# A two-helix minibinder against an AcrR family regulator

The starting design is a 64-residue minibinder that lays two helices against an AcrR family transcriptional regulator from Actinomycetes. Every structure and binding effect described here is computed, and none is measured.

Target: MSLFWEHGADTTGVADVVKATGLSRSSLYATFGGKGQLYAAALRRYLERQSRPVFDALAADERGMPAIAGFFERLVSARCTGEHARWGCLVTNAHAAAGRELPEVQHVLAAHHRALRSAMRAALEAARRHGHLRSGLDTEASAETLALLAYAVNLRSRSGAEAAELLAGVRAVLDGFTDVTTTEENR

Starting design: MTPEEEIKRLEELTDIGFDKLIILFNALFNDDSEDPEAIEEEIDEILELLEYAERKIEKLRREQ

Computed backbone of the complex, before any changes:
């Protein structure tokens, strides 16, 4: 199965243009410093271009739990529908790749995780200010849990998980943060 | 097309190229590839694209 099946027409047109240059493989790797450095550079560009704006938007959203729920709904939708669904999160995929042992790659993976967890923490702090969180919730542990949940959505969607199944799991986790009922209700 | 518009399109091409490199390297490193030589050939094509785009952007910026 081609790795570019969701990008076929655009990818093919671009690749045809480049073939006319005739550059050699060894020259190209020398220019970029080798496969590992090129891989890390590509991951860093993805983090800055695709991931960080999404994380920044989550961190800035002051709605509390609705913001967190919306983040996961958009994540599930993006990963389970559309022409690009099978790509998943390219940085999440890199956590499972053998190339993760490279120091440059490890640095990028750590930066991505810190940014994701920081955004989740900011969103949880907004949720606490709104009174959405159950009493005594460990915000640091919960931010890590939400980061891990995002990785799980990314991995399970690549394996063909249905959006409804993923959303049900997400809702169960988020319900655990807000208690079964609001703190104001006697349910 | 203006030089600024052409630079923007070339930058978009660069972004697509780097995203594809991530996918190709993941496949190559994870030992689940059916044809590793085809993957490496696609990597080479992407590297040629990236070098072409960089050179073209640089030329367009000098001519502004």
């Amino acid at each position: 199965m081609s790795l570019f099946w969701e990008h076929g027409a655009d990818t093919t047109g671009v690749a045809d243009v480049v073939k006319a240059t005739g550059l050699s493989r060894s020259s190209l790797y020398a220019t970029f410093g080798g496969k590992g450095q090129l891989y890390a550079a590509a991951l860093r560009r993805y983090l800055e271009r695709q991931s960080r704006p999404v994380f920044d938007a989550l961190a800035a959203d002051e709605r509390g739990m609705p913001a967190i729920a919306g983040f996961f709904e958009r994540l599930v939708s993006a990963r389970c529908t559309g022409e690009h669904a099978r790509w998943g999160c390219l940085v999440t995929n890199a956590h499972a790749a053998a190339g993760r042992e490279l120091p440059e790659v490890q640095h990028v993976l750590a930066a991505h995780h810190r940014a994701l967890r920081s955004a989740m923490r900011a969103a949880l702090e907004a949720a606490r200010r709104h009174g959405h969180l159950r009493s005594g919730l460990d915000t640091e542990a919960s931010a890590e849990t939400l980061a891990l949940l995002a990785y799980a959505v990314n991995l399970r969607s690549r394996s063909g998980a249905e959006a409804a199944e993923l959303l049900a799991g997400v809702r169960a986790v988020l319900d655990g943060f807000t208690d079964v009922t609001t703190t104001e209700e006697n349910r | 097309m203006t030089p600024e518009e052409e630079i923007k399109r070339l930058e978009e091409l660069t972004d697509i190229g780097f995203d594809k490199l991530i996918i190709l390297f993941n496949a190559l490193f994870n030992d689940d590839s059916e044809d590793p030589e085809a993957i490496e050939e696609e990597i080479d094509e992407i590297l040629e694209l990236l070098e072409y785009a960089e050179r073209k952007i640089e030329k367009l910026r000098r001519e502004q």

On the binder's first helix, Phe18, Ile22, Phe25 and Phe29 cover a largely nonpolar target surface that includes Leu38, Tyr39, Ala42 and Leu90, while Asp15 and Asp19 form salt bridges with the target's Arg49. On the second helix, Leu47 rests against the target's Leu28, Tyr29, Phe32 and Leu38, and Glu40 and Asp44 pair with its Arg25.

## The faces of the two helices

With N26H/D44Q, predicted binding weakens. Binder Asn26 had hydrogen-bonded to target Tyr39, and binder Asp44 had formed a salt bridge with target Arg25. Glutamine gives up that charge, but the mutant has no reliable pose to show what either new residue does. The starting design remains the running best.

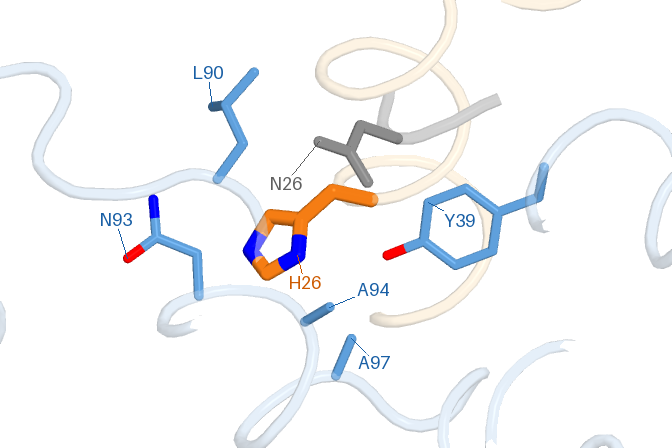
N26H near target Tyr39, Asn93 and Ala94, with the old side chain gray, the new one orange and target residues blue. These views use one predicted model apiece and draw its polar contacts as dashes; the text goes by what most predictions agree on, which may be fewer bonds.

Next is F25T/L49V, a far looser predicted binder than the running best. Binder Phe25 had lain across target Lys35, Leu38 and Tyr39, and binder Leu49 against target Val14 and Val18. Both replacements are smaller and beta-branched, so lost packing and less stable helices are plausible causes, though the complex cannot be modelled with confidence.

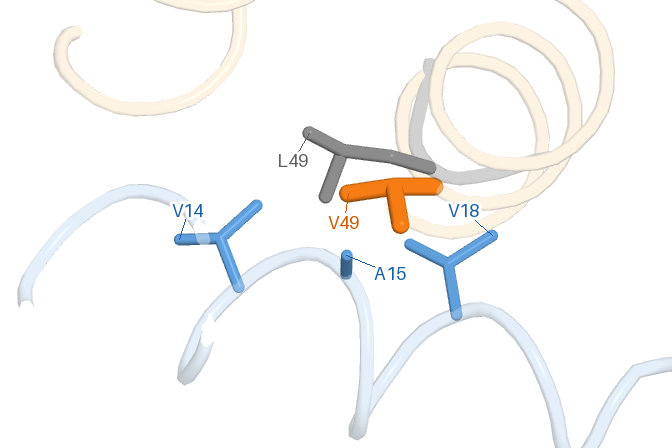
L49V, laid onto the earlier pose, near target Val14 and Val18.

The F18W/E48G mutant shows improved predicted binding and becomes the running best. Binder Trp18 keeps phenylalanine's contacts with target Ala42 and Arg45 and also reaches Phe32 and Leu38. Binder Gly48 only grazes target Val18 and Leu28, where glutamate had packed, and Asn26 loses its bond to target Tyr39. The larger ring is the likelier source of the gain, but neither mutation is tested alone.

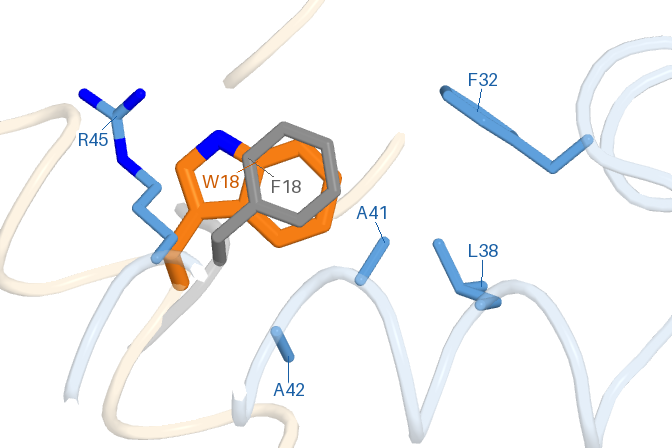
F18W among target Phe32, Leu38, Ala42 and Arg45.

Against the target, F25H/L28I/F29I/D44W makes for a much worse binder in the prediction. The binder's Phe25, Leu28 and Phe29 had all touched target Lys35, with both rings also on Tyr39. The mutations reshape this patch and put a bulky ring where binder Asp44 had paired with target Arg25. No dependable pose emerges to separate these effects.

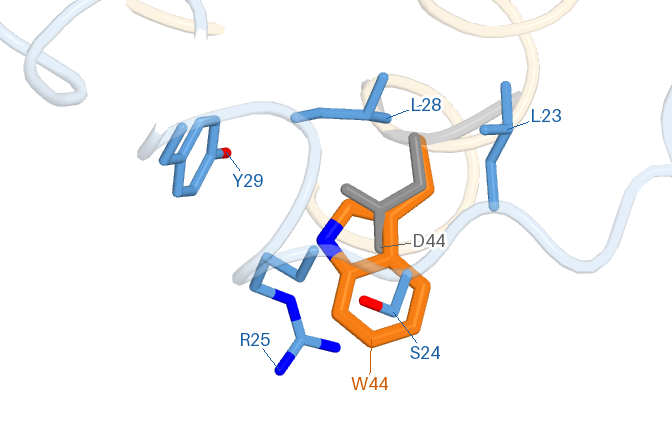
D44W, laid onto the earlier pose, near target Arg25 and Tyr29.

With G48Y/E51W, modelled binding weakens. Binder Tyr48 packs against target Val18, Leu23 and Leu28 and hydrogen-bonds to the Leu23 backbone, while binder Trp51 reaches target Thr21, Leu23 and Leu28. The old residues scarcely touched this surface. However, the binder shifts, and its Phe25 and Phe29 leave target Lys35, suggesting that local gains can cost a good fit elsewhere.

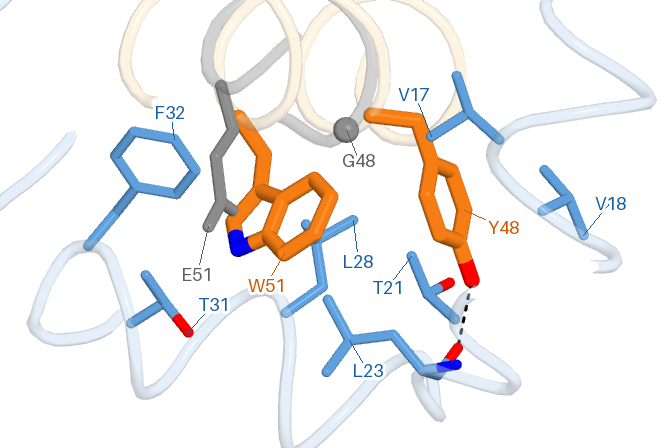
G48Y/E51W beside target Val18, Thr21, Leu23 and Leu28.

L21I/N26H yields a tighter predicted binder and is carried forward. Binder Ile21 just brushes target Ala42, as leucine did. Where binder Asn26 had bonded to the backbone of target Asn93, His26 hydrogen-bonds to Tyr39 and packs against Tyr39, Asn93 and Ala94. A polar ring can do both jobs, which may explain the gain. N26H fared worse alongside D44Q, so its context seems to matter.

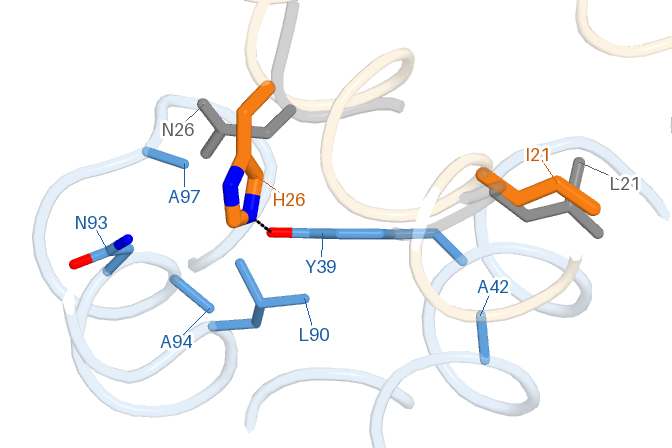
L21I/N26H near target Tyr39, Ala42, Asn93 and Ala94.

The R9Y/D44E mutant shows essentially unchanged predicted binding and is not kept. Binder Arg9 had only skimmed target His7, and tyrosine finds no lasting partner. Binder Glu44 lies against target Arg25 as aspartate did, preserving both charge and contact.

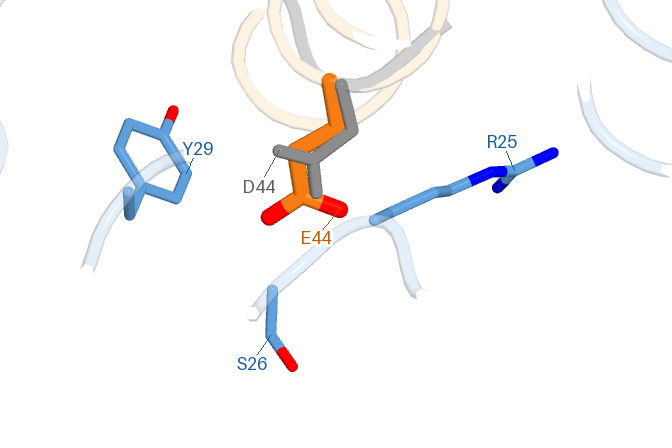
D44E beside target Arg25 and Tyr29.

## The Tyr39 surface and its surroundings

Against the target, F25Y/E45S is predicted to make a far worse binder. Binder Tyr25 keeps phenylalanine's contacts with target Lys35 and Tyr39 but loses Leu38. Binder Ser45 grazes target Arg25, where glutamate had no stable contact. The added hydroxyl may sit poorly in this nonpolar site, and serine may weaken the helix, but the contacts hardly explain so large a drop.

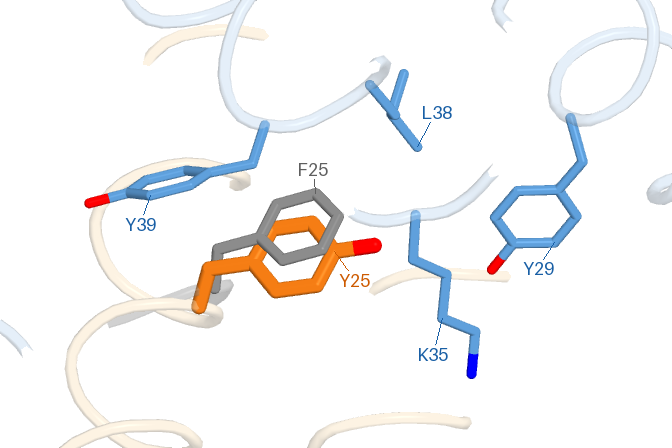
F25Y among target Lys35, Leu38 and Tyr39.

With F29M/E40F, predicted binding weakens sharply. Binder Phe29 had covered target Tyr39, Ala98 and Gly99, and binder Glu40 had formed a salt bridge with target Lys35. The mutant has no trustworthy pose, and losing either the flat ring or the charge could be responsible.

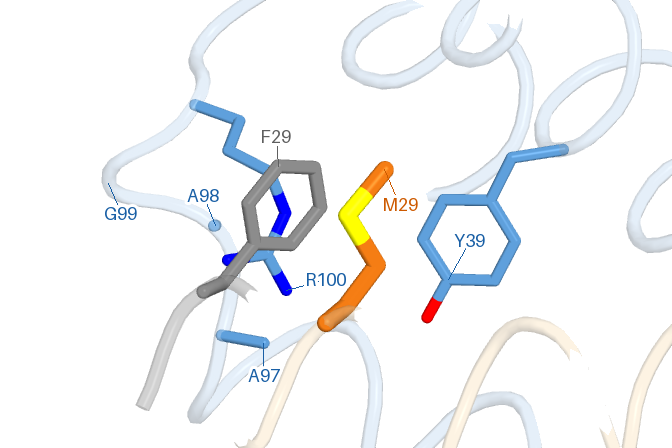
F29M near target Tyr39, Ala98 and Gly99.

I21E/E51Q gives a much looser binder in the model. Binder position 21 still makes only light contact, but now holds a charge beside target Leu38 and Ala42, probably a poor setting for it. Binder position 51 trades a glancing contact with target Leu28 for others with Thr31 and Phe32. The pose moves, and binder Asp44 replaces Glu40 as the partner of target Lys35.

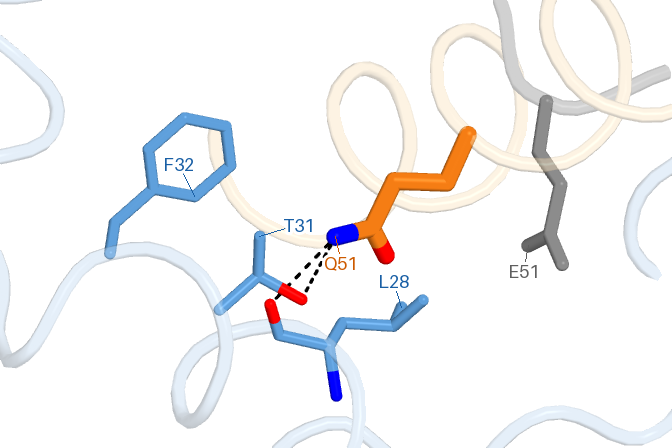
E51Q near target Leu28, Thr31 and Phe32.

## The Thr21 loop and the target's N-terminus

The I16K/D44Q/G48E/E51I mutant shows improved predicted binding and becomes the running best. Glu48, restored to the binder, goes far beyond glycine's light touch: it packs against target Val18, Lys19, Thr21 and Leu28 and hydrogen-bonds to Thr21 and to the backbone of Ala20 and Thr21. Binder Ile51 also settles on target Thr21, having only brushed Leu28 as glutamate.

Binder Gln44 adds a hydrogen bond to its packing on target Arg25, which also gains a salt bridge from binder Glu37. Binder Lys16 merely grazes target His7, giving up isoleucine's packing on Leu3 and His7. The gain plausibly comes from the second helix, though no single mutation can take the credit.

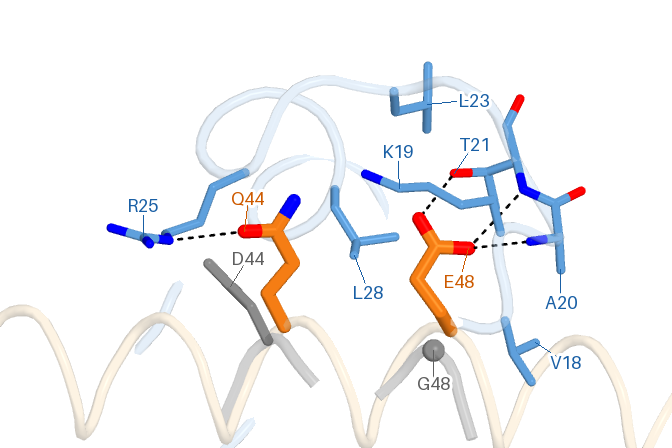
D44Q/G48E with target Val18, Ala20, Thr21 and Arg25.

Against the target, K20I/I21R makes for a far worse predicted binder. Binder Lys20 had lightly touched target Ser2 and Phe4, and binder Ile21 had packed against target Ala42. No convincing pose is found, but arginine, like glutamate before it, may be too polar for position 21.

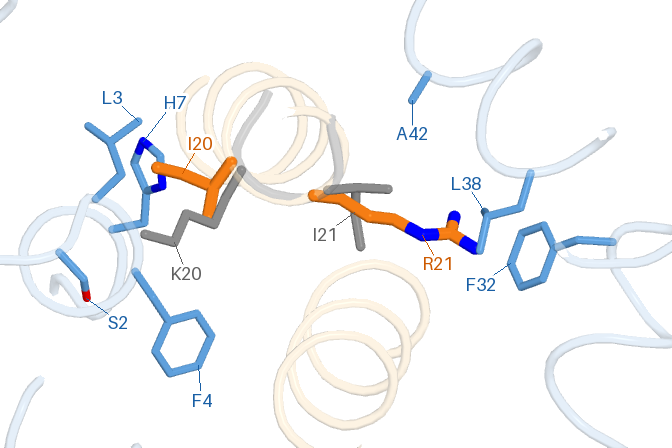
K20I/I21R, laid onto the earlier pose, near target Phe4, Leu38 and Ala42.

## The charged flanks

With L13M/K16R/D19E/F25M, computed binding weakens. Binder Glu19 still packs against target Tyr46 and Leu90 but loses aspartate's salt bridge to Arg49. Binder Met25 retains phenylalanine's partners, while positions 13 and 16 contribute little before or after. The pose shifts, and binder Glu37 parts from target Arg25. The broken salt bridges or the missing ring could account for the decline.

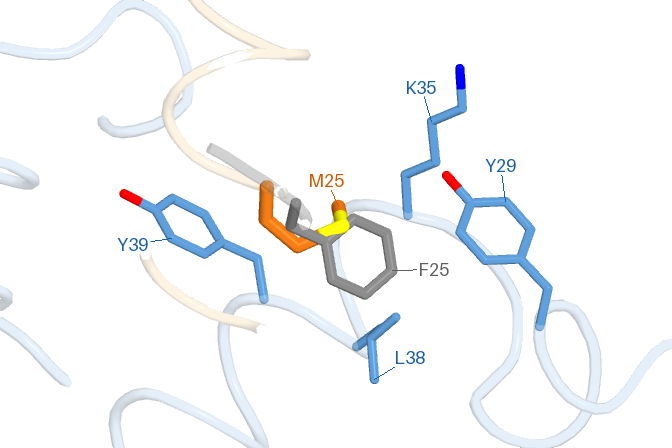
F25M among target Lys35, Leu38 and Tyr39.

L13M/D15E/E42Q/L49F is predicted to bind about as tightly as the running best, which stays in place. Binder Glu15 keeps aspartate's salt bridges to target Arg45 and Arg49, though not its backbone hydrogen bond. Binder Phe49 holds leucine's contact with target Phe4 and adds Val17, while positions 13 and 42 remain peripheral. Preserving the charge pairs may explain the tolerance.

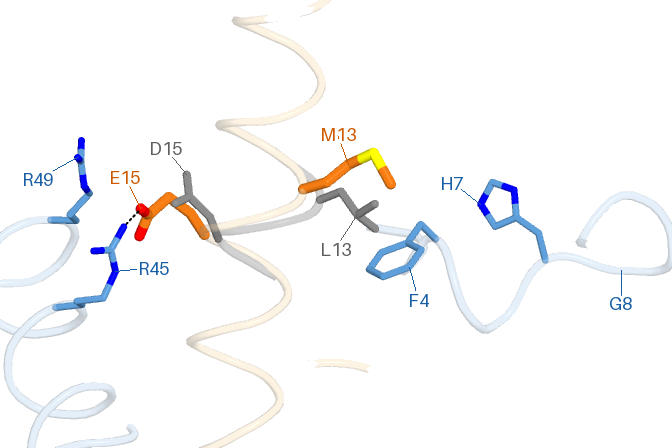
L13M/D15E near target Phe4, Arg45 and Arg49.

The E12D/F25H/E40R/E42K mutant shows greatly reduced predicted binding, and its placement is uncertain. Binder Glu12 and Glu42 had made little or no contact. Binder Glu40, however, had engaged target Arg25, Tyr29 and Lys35, so arginine here would face like charges. Histidine also makes the Phe25 site on the binder more polar, and either change could be costly.

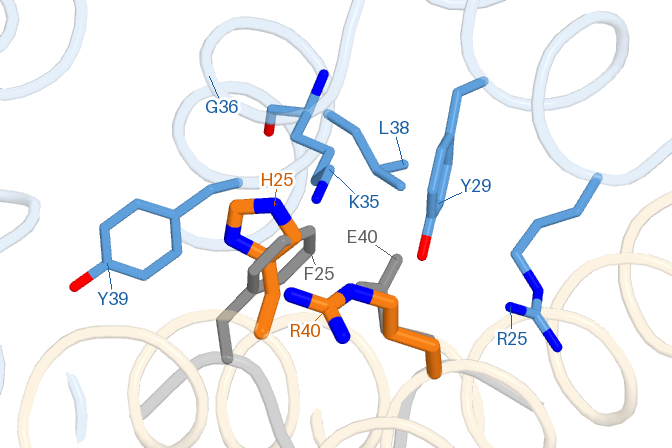
F25H/E40R, laid onto the earlier pose, near target Arg25, Lys35 and Tyr39.

Against the target, E37K/E41K makes for a much worse binder in the model. Binder Glu37 had formed a salt bridge with target Arg25, and binder Glu41 had grazed it. Neither lysine finds a steady partner. The pose shifts, binder Glu40 and Gln44 lose their hydrogen bonds to the target, and binder Glu48 pairs with Arg25 instead. Charge repulsion is a likely cause.

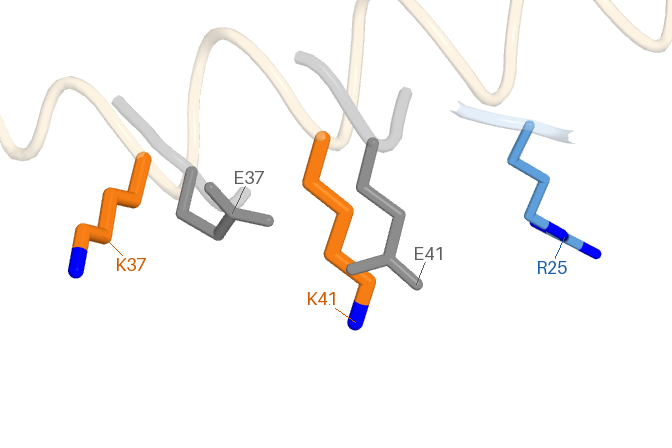
E37K/E41K near target Arg25.

## What the target wants

The best design overall is the running best established by I16K/D44Q/G48E/E51I. It differs from the start by I16K/F18W/L21I/N26H/D44Q/E51I and is predicted, with a confident interface, to bind far better.

Final design: MTPEEEIKRLEELTDKGWDKIIILFHALFNDDSEDPEAIEEEIQEILELLIYAERKIEKLRREQ

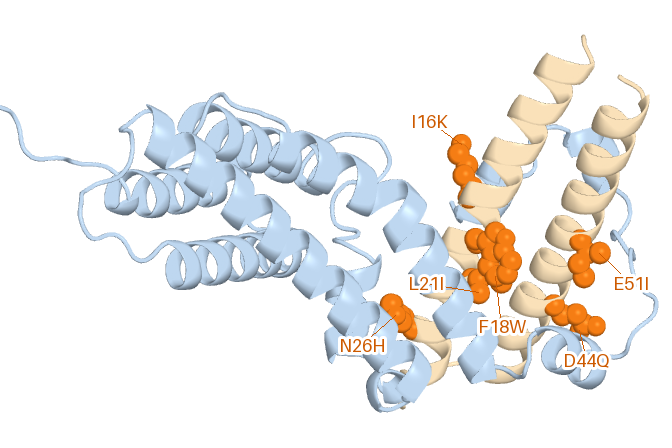
The final complex, with the target pale blue, the binder pale orange and side chains that differ from the start as orange spheres.

The predictions favor a nonpolar center on the binder's first helix: tryptophan at 18, an aliphatic residue at 21, and phenylalanine at 25 and 29, with His26 bonding to target Tyr39. Every mutant replacing Phe25 fares worse, although each carries other mutations too. Binder Ile22 and Leu47 also pack extensively but are never varied.

Around this center, the predictions favor acids at binder positions 15 and 19 facing target Arg49, with aspartate at 19, and at 37 and 40 facing target Arg25 and Lys35. Binder Gln44 suits target Arg25 in the final context, and Glu48 with Ile51 suits the Thr21 loop. They disfavor charge at binder position 21, positive residues at 37, 40 and 41, and bulky rings at 48 and 51 together.